Reshaping a nanobody against a coral kinase-like protein

The target was a protein from the coral Pocillopora verrucosa, receptor-interacting serine/threonine-protein kinase 1-like isoform X1, possibly just one domain of it: MNYSFKDNSDTADDSPRKRRRSSSPSSSDPERNRSTAAPVKAGVPSNDELEDLSLELGGKWEELGGRLGFNQAAITCFDQDYRGLKKKAFKMLMAWKQREGFKATYKVLCDALCDKKVQCALLAEQFCCE

The starting binder was a nanobody of 120 residues: QVQLVESGGGLVQAGGSLRLSCAASGSPSYIGKVGWYRQAPGKQREVVATSFLLGSTTYADSVKGRFTISRDNDKNTVDLQMNNLKPEDTADYYCRAFVRLSANNPAQYWGQGTQVTVSS

Here is the predicted structure of the unmutated complex.
Amino acid sequence: MNYSFKDNSDTADDSPRKRRRSSSPSSSDPERNRSTAAPVKAGVPSNDELEDLSLELGGKWEELGGRLGFNQAAITCFDQDYRGLKKKAFKMLMAWKQREGFKATYKVLCDALCDKKVQCALLAEQFCCE
Amino acid sequence: QVQLVESGGGLVQAGGSLRLSCAASGSPSYIGKVGWYRQAPGKQREVVATSFLLGSTTYADSVKGRFTISRDNDKNTVDLQMNNLKPEDTADYYCRAFVRLSANNPAQYWGQGTQVTVSS
């Protein structure tokens, strides 16, 4: 994902850090980017978090909606009723949260974002993990 | 390439204040979620405060009411004002940002950290 290394990102991290950062997933950073993924948050995403996510989903909102349980007729309604990718995504996510209530958890959202048909693992880490 | 550089750490007596700053260089197209994390010796890293692109913020329970995160999108900085510091706030503090380098190029970065020591 995005630790394509420098080449571009510094995840590649060159810190010498220092110490040996052994290879264990212990904490220090040097390899913090190895996706020892931070834990997935407990609970339900806030409306503000879903709005921020909707800004970044782009055209992936349709595949995400399917993975969150909306059939094609529902996806078509979101697409026809609202204008703009952000608003389509936000209305879909809010409908999901309203439908599922306390079950609209970060874990469910994370799994959907990481699904092979959605392929949004960095967004999952950004919005669903600590 | 973006780099995050923290500053403002140091030694302070309990009850005192420090302000940490994290500056992002390298001209990302925008900075989305950004936050401060800390790791005390022998403990796991934990989130301290988060600022989201549209302005909301969240805080760990242990710091609510004492710490305030703020961001300045013109300067590409994110600050953490830490008031009423306690010895248990002693830790290395790191900033982390999720950015867009270009329209289809998301990335995330960590800073190298700044040490805060609160003496009793």

The site lay mostly on acidic helical surface, with the target's Asp48, Glu51, Asp52 and Glu56 in one stretch and Glu125 in another, followed by Glu130 in a loop. Among these charges sat its Leu55, Leu122 and Gln126. All three nanobody CDR loops reached the site, as did framework residue Tyr37.

Every structure and binding outcome here is a prediction from a modeled interface, not a measurement. Numbering runs sequentially along each chain rather than by an antibody scheme, and every swap was in the binder.

With Leu54Arg in CDR2 and Phe98Asn in CDR3, the first trial, the binder was predicted to hold the target far less firmly. Leu54 had rested against the target's Glu51, Asp52 and Leu55, and Phe98 against its Leu122, Glu125 and Gln126. The variant could not be placed reliably. Losing both hydrophobic side chains may have been too much, though their costs could not be separated.

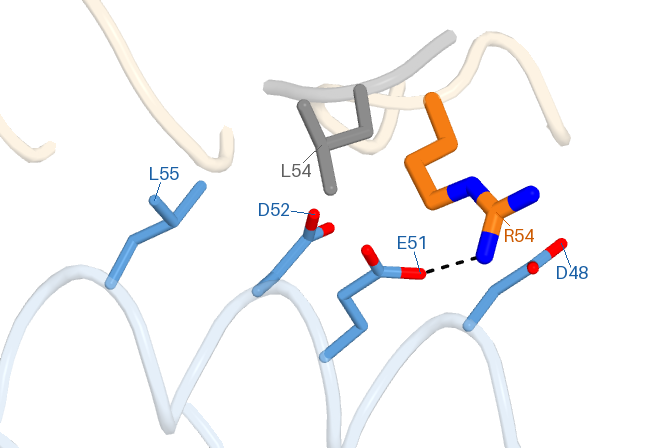
Leu54Arg beside the target's Asp48, Glu51, Asp52 and Leu55, with the old side chain gray, the new one orange and target residues blue. Throughout, dashed lines are the polar contacts of just the one model drawn; the text counts only contacts that most of the models share.

The next trial examined Arg96Glu in CDR3, and predicted binding was greatly diminished by it. Arg96 had formed a salt bridge with the target's Glu125 and a hydrogen bond to the backbone of its Glu130. No dependable binding mode emerged, probably because glutamate turned attraction into repulsion and could not donate that hydrogen bond.

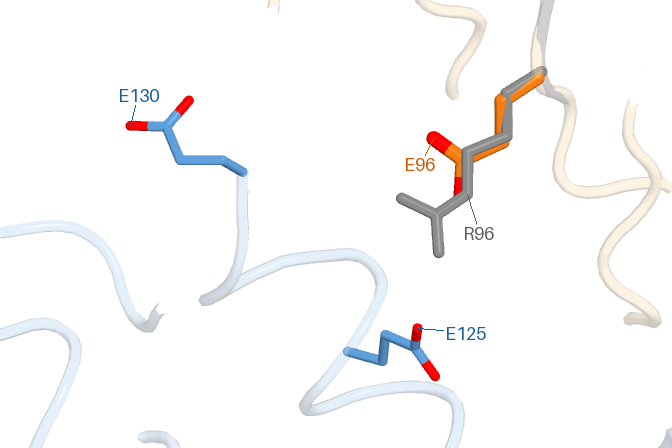
Arg96Glu, laid onto the earlier pose, with the target's Glu125 and Glu130.

Tyr30Arg, in CDR1, seemed to matter little for predicted binding. The tyrosine's hydrogen bond to the target's Glu56 became a salt bridge, and the binder moved. An exposed ion pair must compete with water, which may be why it offered no advantage. Tyrosine stayed.

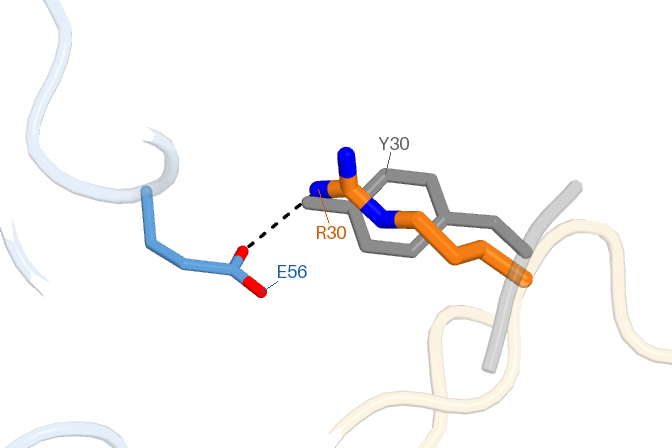
Tyr30Arg with the target's Glu56.

The thing to know about Tyr30Glu with Ala107Leu is that the pair greatly weakened the modeled interaction. The binder's position became uncertain. Unlike tyrosine or arginine, glutamate would offer the target's Glu56 a like charge and no donor. But Ala107 in CDR3 had only grazed the target's Leu122, and a bulkier residue there may also have interfered.

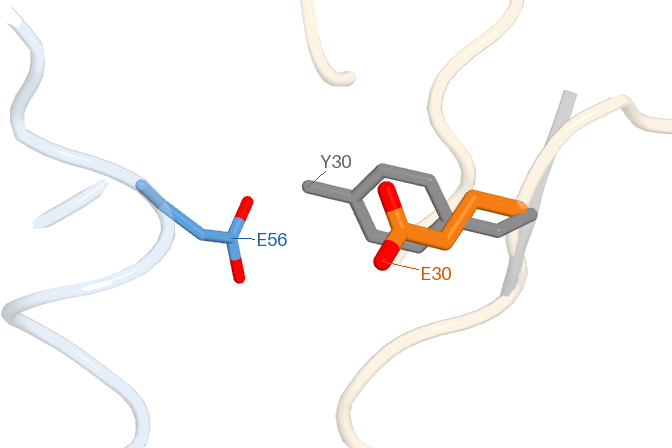
Tyr30Glu, laid onto the earlier pose, with the target's Glu56.

Phe98Gln with Ala107Ser gave what was predicted to be a far worse binder, again without a trustworthy placement. Both variants that made position 98 polar had now fared badly, suggesting that the target's Leu122, Glu125 and Gln126 favored a broad ring against them. Each had carried another swap, however, so this remained an inference. The starting sequence was still the best design so far.

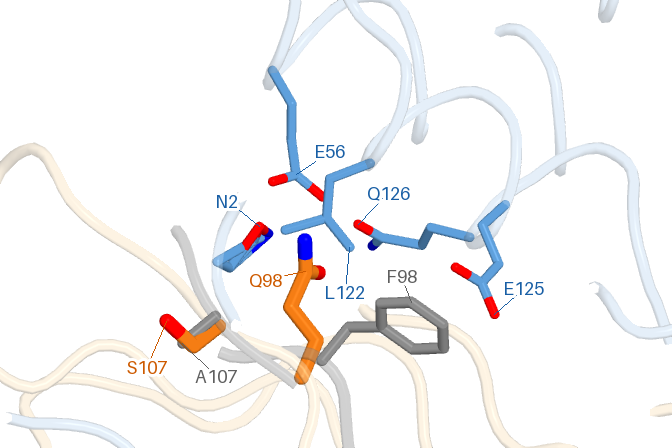
Phe98Gln and Ala107Ser, laid onto the earlier pose, with the target's Asn2, Glu56, Leu122, Glu125 and Gln126.

With Asn104Asp in CDR3, the binder was predicted to hold the target more firmly. Neither residue made lasting contact with the target, so although the binder repositioned, the contacts did not explain the gain. This became the best design so far.

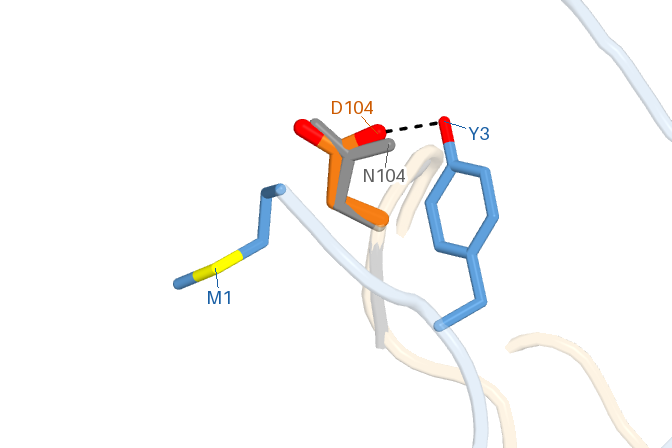
Asn104Asp, with the old binder laid onto the new pose, and the target's Met1 and Tyr3.

Next came Arg100Lys with Asp104Trp, both in CDR3, and predicted binding was diminished. Arg100 had bonded to the backbone of the target's Glu56 and formed a salt bridge with its side chain. Lysine kept only the backbone bond, perhaps because it lacks arginine's reach and forked tip. Tryptophan found no stable contact, and the binder's Lys33 gained a backbone hydrogen bond to the target's Gln126 as the pose changed. Either the lost salt bridge or the removal of Asp104 could have been responsible, and neither swap was kept.

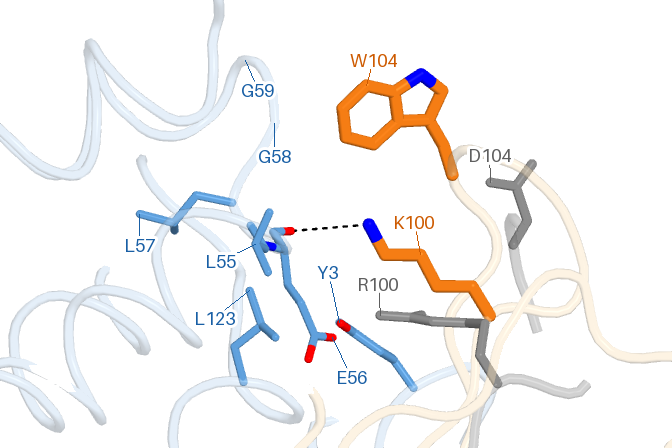
Arg100Lys and Asp104Trp with the target's Tyr3, Leu55 through Gly59, and Leu123.

Gly32Ser in CDR1 with Pro106Leu in CDR3 seemed to help predicted binding. The glycine had merely brushed the target's Glu56 and Gln126, whereas serine hydrogen-bonded to both, tying the two stretches of the site together. Proline had lain against the target's Leu122, and in the adjusted pose leucine covered its Leu123 as well. Either gain could have helped, and both swaps joined Asp104 in the best design so far.

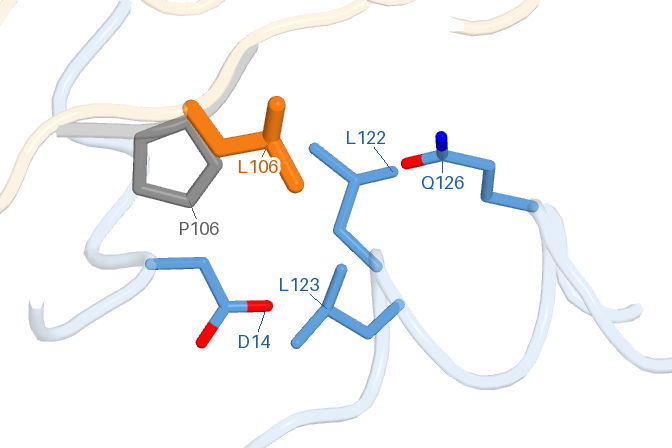
Pro106Leu, with the old binder laid onto the new pose, and the target's Asp14, Leu122, Leu123 and Gln126.

The thing to know about Leu53Arg in CDR2 with Asn105Asp in CDR3 is that together they strengthened the modeled interaction. Arginine kept leucine's contact with the target's Leu55, as its long hydrocarbon stem allows, and added a backbone hydrogen bond to the target's Asp52. Asn105 had made no regular contact, but aspartate formed a salt bridge with the target's Arg32, in a loop outside the acidic helices. The binder also resettled with its Phe52 against the target's Asp52 and Phe127. The credit could not be divided, and the pair was carried into the best design so far.

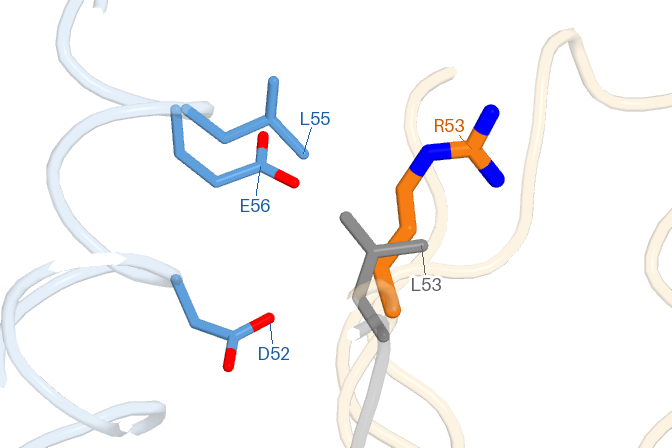
Leu53Arg with the target's Asp52, Leu55 and Glu56.

Phe52Gly in CDR2 with Gln108Glu in CDR3 gave what was predicted to be a worse binder. Glycine left the target's Phe127 and scarcely reached its Asp52. Gln108 had shared a backbone-to-backbone hydrogen bond with the target's Asn33, while glutamate instead sat near the like charge of its Glu125. As the binder shifted, it gained contacts through Ser56 but lost the hydrogen bonds from its Lys33 to the target's Cys129 and from its Arg53 to the target's Asp52. Both swaps were dropped.

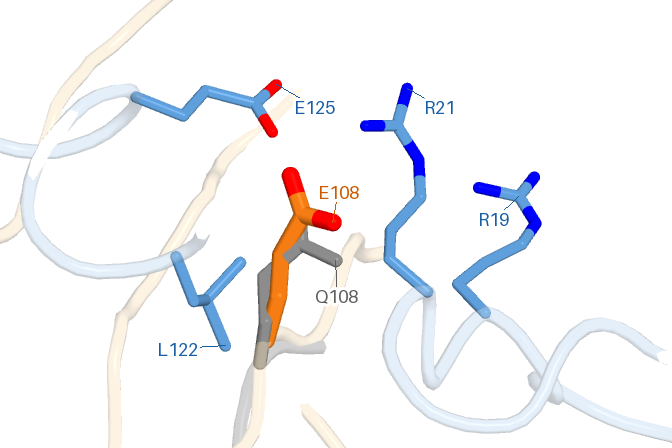
Gln108Glu, with the old binder laid onto the new pose, and the target's Arg19, Arg21, Leu122 and Glu125.

With Phe52Gly alone, the binder was predicted to hold the target less firmly. The same Lys33 and Arg53 bonds disappeared, and Lys33 came near the like charge of the target's Lys41. New contacts with the target's Asp29 did not compensate. Removing the ring was therefore enough to account for the previous setback, probably because it helped seat the neighboring loops. Phe52 stayed.

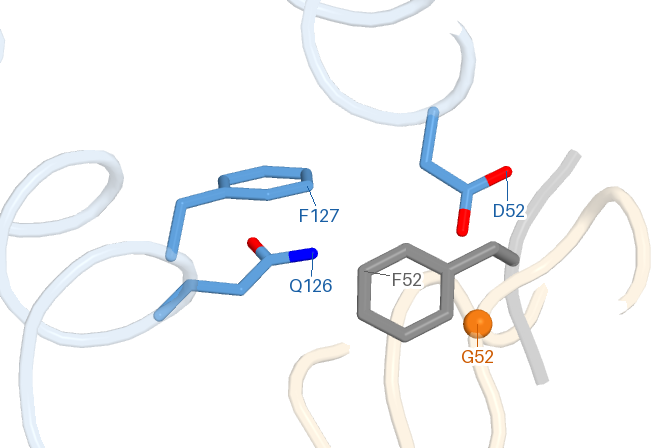
Phe52Gly with the target's Asp52, Gln126 and Phe127.

The following trial examined Ser32Ala with Leu54Pro, and predicted binding was diminished. Alanine, lacking a hydroxyl, lost the bonds to the target's Glu56 and Gln126. Proline gave up leucine's contacts with the target's Glu51, Asp52 and Leu55, along with a backbone hydrogen bond to Asp52, plausibly because proline has no amide hydrogen. The binder's Arg53 gained a salt bridge with that aspartate but left the target's Leu55. Either swap could have hurt, and neither was retained.

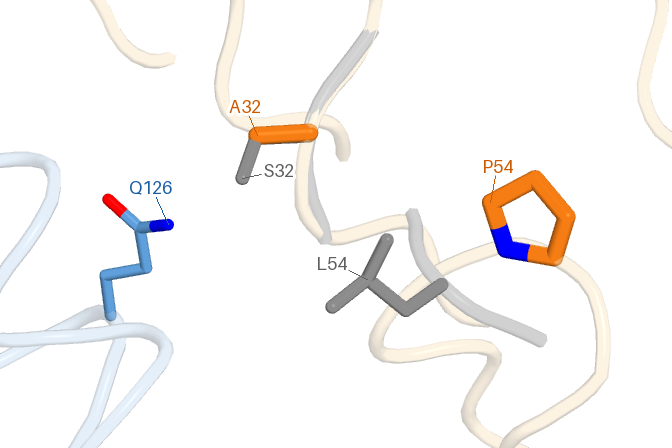
Leu54Pro and Ser32Ala, with the old binder laid onto the new pose, and the target's Gln126.

Arg100Asn with Gln108Glu seemed to hurt predicted binding severely. Short, neutral asparagine lost all of arginine's hold on the target's Glu56, and glutamate again approached its Glu125. The binder's Arg53 also slipped from the target's Asp52 and Leu55. Since Gln108Glu had earlier been part of a milder decline, losing Arg100 was the likelier main cause, though it was not tested alone. The pair was discarded.

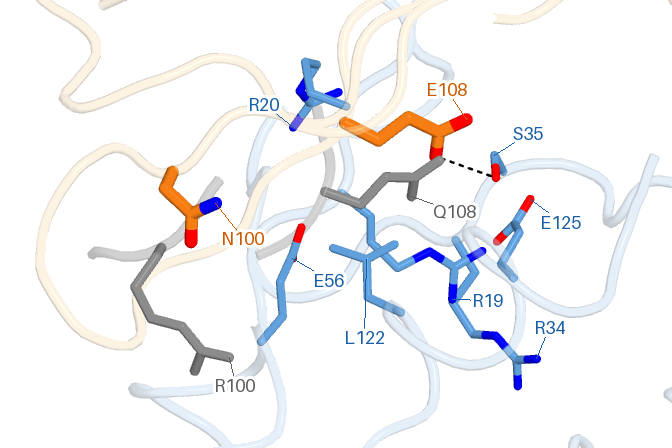
Gln108Glu and Arg100Asn with the target's Arg19, Arg20, Arg34, Ser35, Glu56, Leu122 and Glu125.

The thing to know about Ser32Leu is that it greatly weakened the modeled interaction. Leucine pressed against the target's Glu56 but could not hydrogen-bond to it or to Gln126. The binder moved, pulling its Phe52 off the target's Asp52 and Phe127, and a new salt bridge from its Arg53 to Glu56 was no remedy. Together with the glycine and alanine variants, this suggested a tight, polar spot suited to a small hydroxyl. Serine stayed.

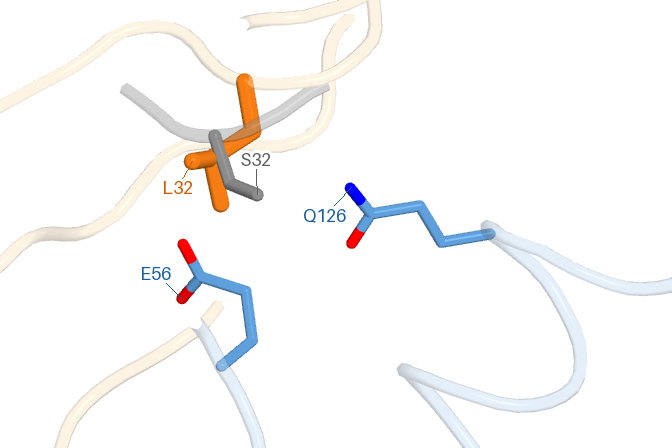
Ser32Leu with the target's Glu56 and Gln126.

Pro28Val, in CDR1, was predicted to be a roughly neutral change. Neither residue consistently met the target, which probably explains the tolerance. The binder's Trp110 picked up a hydrogen bond to the backbone of the target's Arg34 without evident benefit, and proline remained.

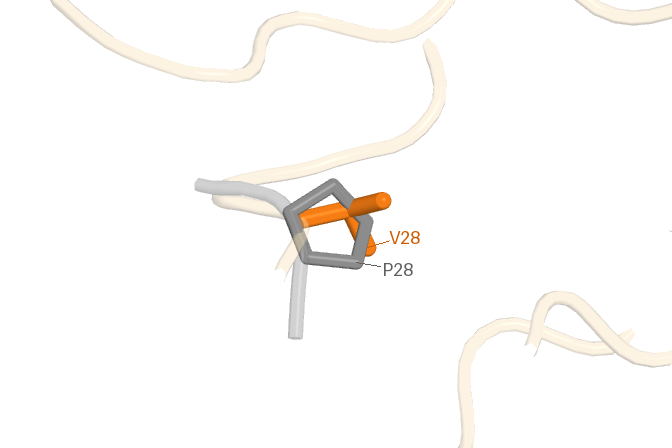
Pro28Val, with no target residue near enough to be drawn.

With Phe52Glu and Tyr109Met, the binder was predicted to hold the target far less firmly. Glutamate still touched the target's Asp52 and Phe127 and even hydrogen-bonded to its Gln126, but it put a negative charge beside that aspartate. Methionine, in CDR3, lost the tyrosine's contact with the target's Arg32. The displaced binder also gave up hydrogen bonds from Lys33, Tyr37 and Arg53. Repulsion and the loss of both rings may all have contributed, and the pair was set aside.

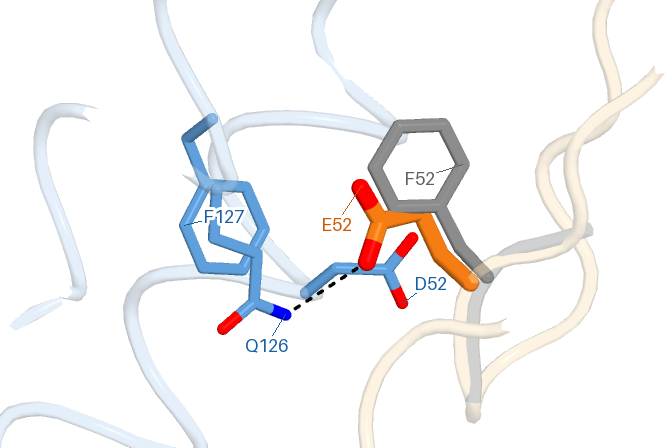
Phe52Glu with the target's Asp52, Gln126 and Phe127.

The best design overall carried Gly32Ser, Leu53Arg, Asn104Asp, Asn105Asp and Pro106Leu. It was predicted to bind far better than the start, through a confidently modeled interface.

Its sequence was: QVQLVESGGGLVQAGGSLRLSCAASGSPSYISKVGWYRQAPGKQREVVATSFRLGSTTYADSVKGRFTISRDNDKNTVDLQMNNLKPEDTADYYCRAFVRLSADDLAQYWGQGTQVTVSS

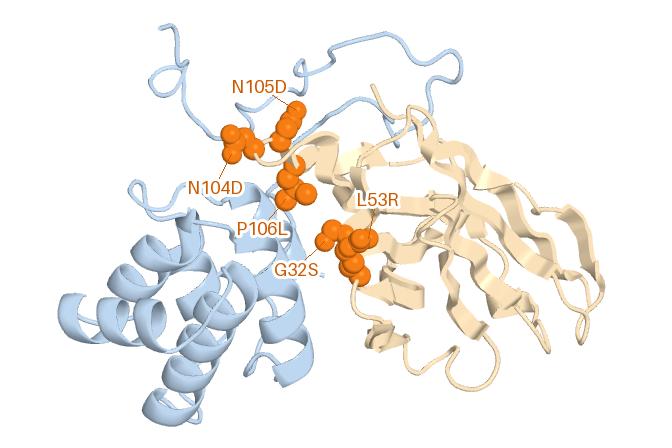
The whole final complex, with the target pale blue, the binder pale orange and side chains that differ from the start as orange spheres.

So what did this target want? The predictions favored positive charges and hydrogen-bond donors facing its acids: the binder's Arg96 at Glu125, Arg100 and either tyrosine or arginine at position 30 facing Glu56, and a small Ser32 between Glu56 and Gln126. The binder's Lys33 and Tyr37 held the backbone of the target's tail.

They also favored broad or hydrophobic side chains: the binder's Phe52 at the target's Phe127, Leu54 and Arg53 at its Leu55, and Phe98 and Leu106 around its Leu122. The support was most direct for binder positions 32, 52 and 96, each of which was changed alone.

Negative charge was favored at binder position 104, for no clear reason, and appeared to suit 105, facing the target's Arg32. What the predictions argued against was acid facing acid at binder positions 30, 52, 96 and possibly 108, bulk at 32, and stripping away the rings and leucines that lay against the helices.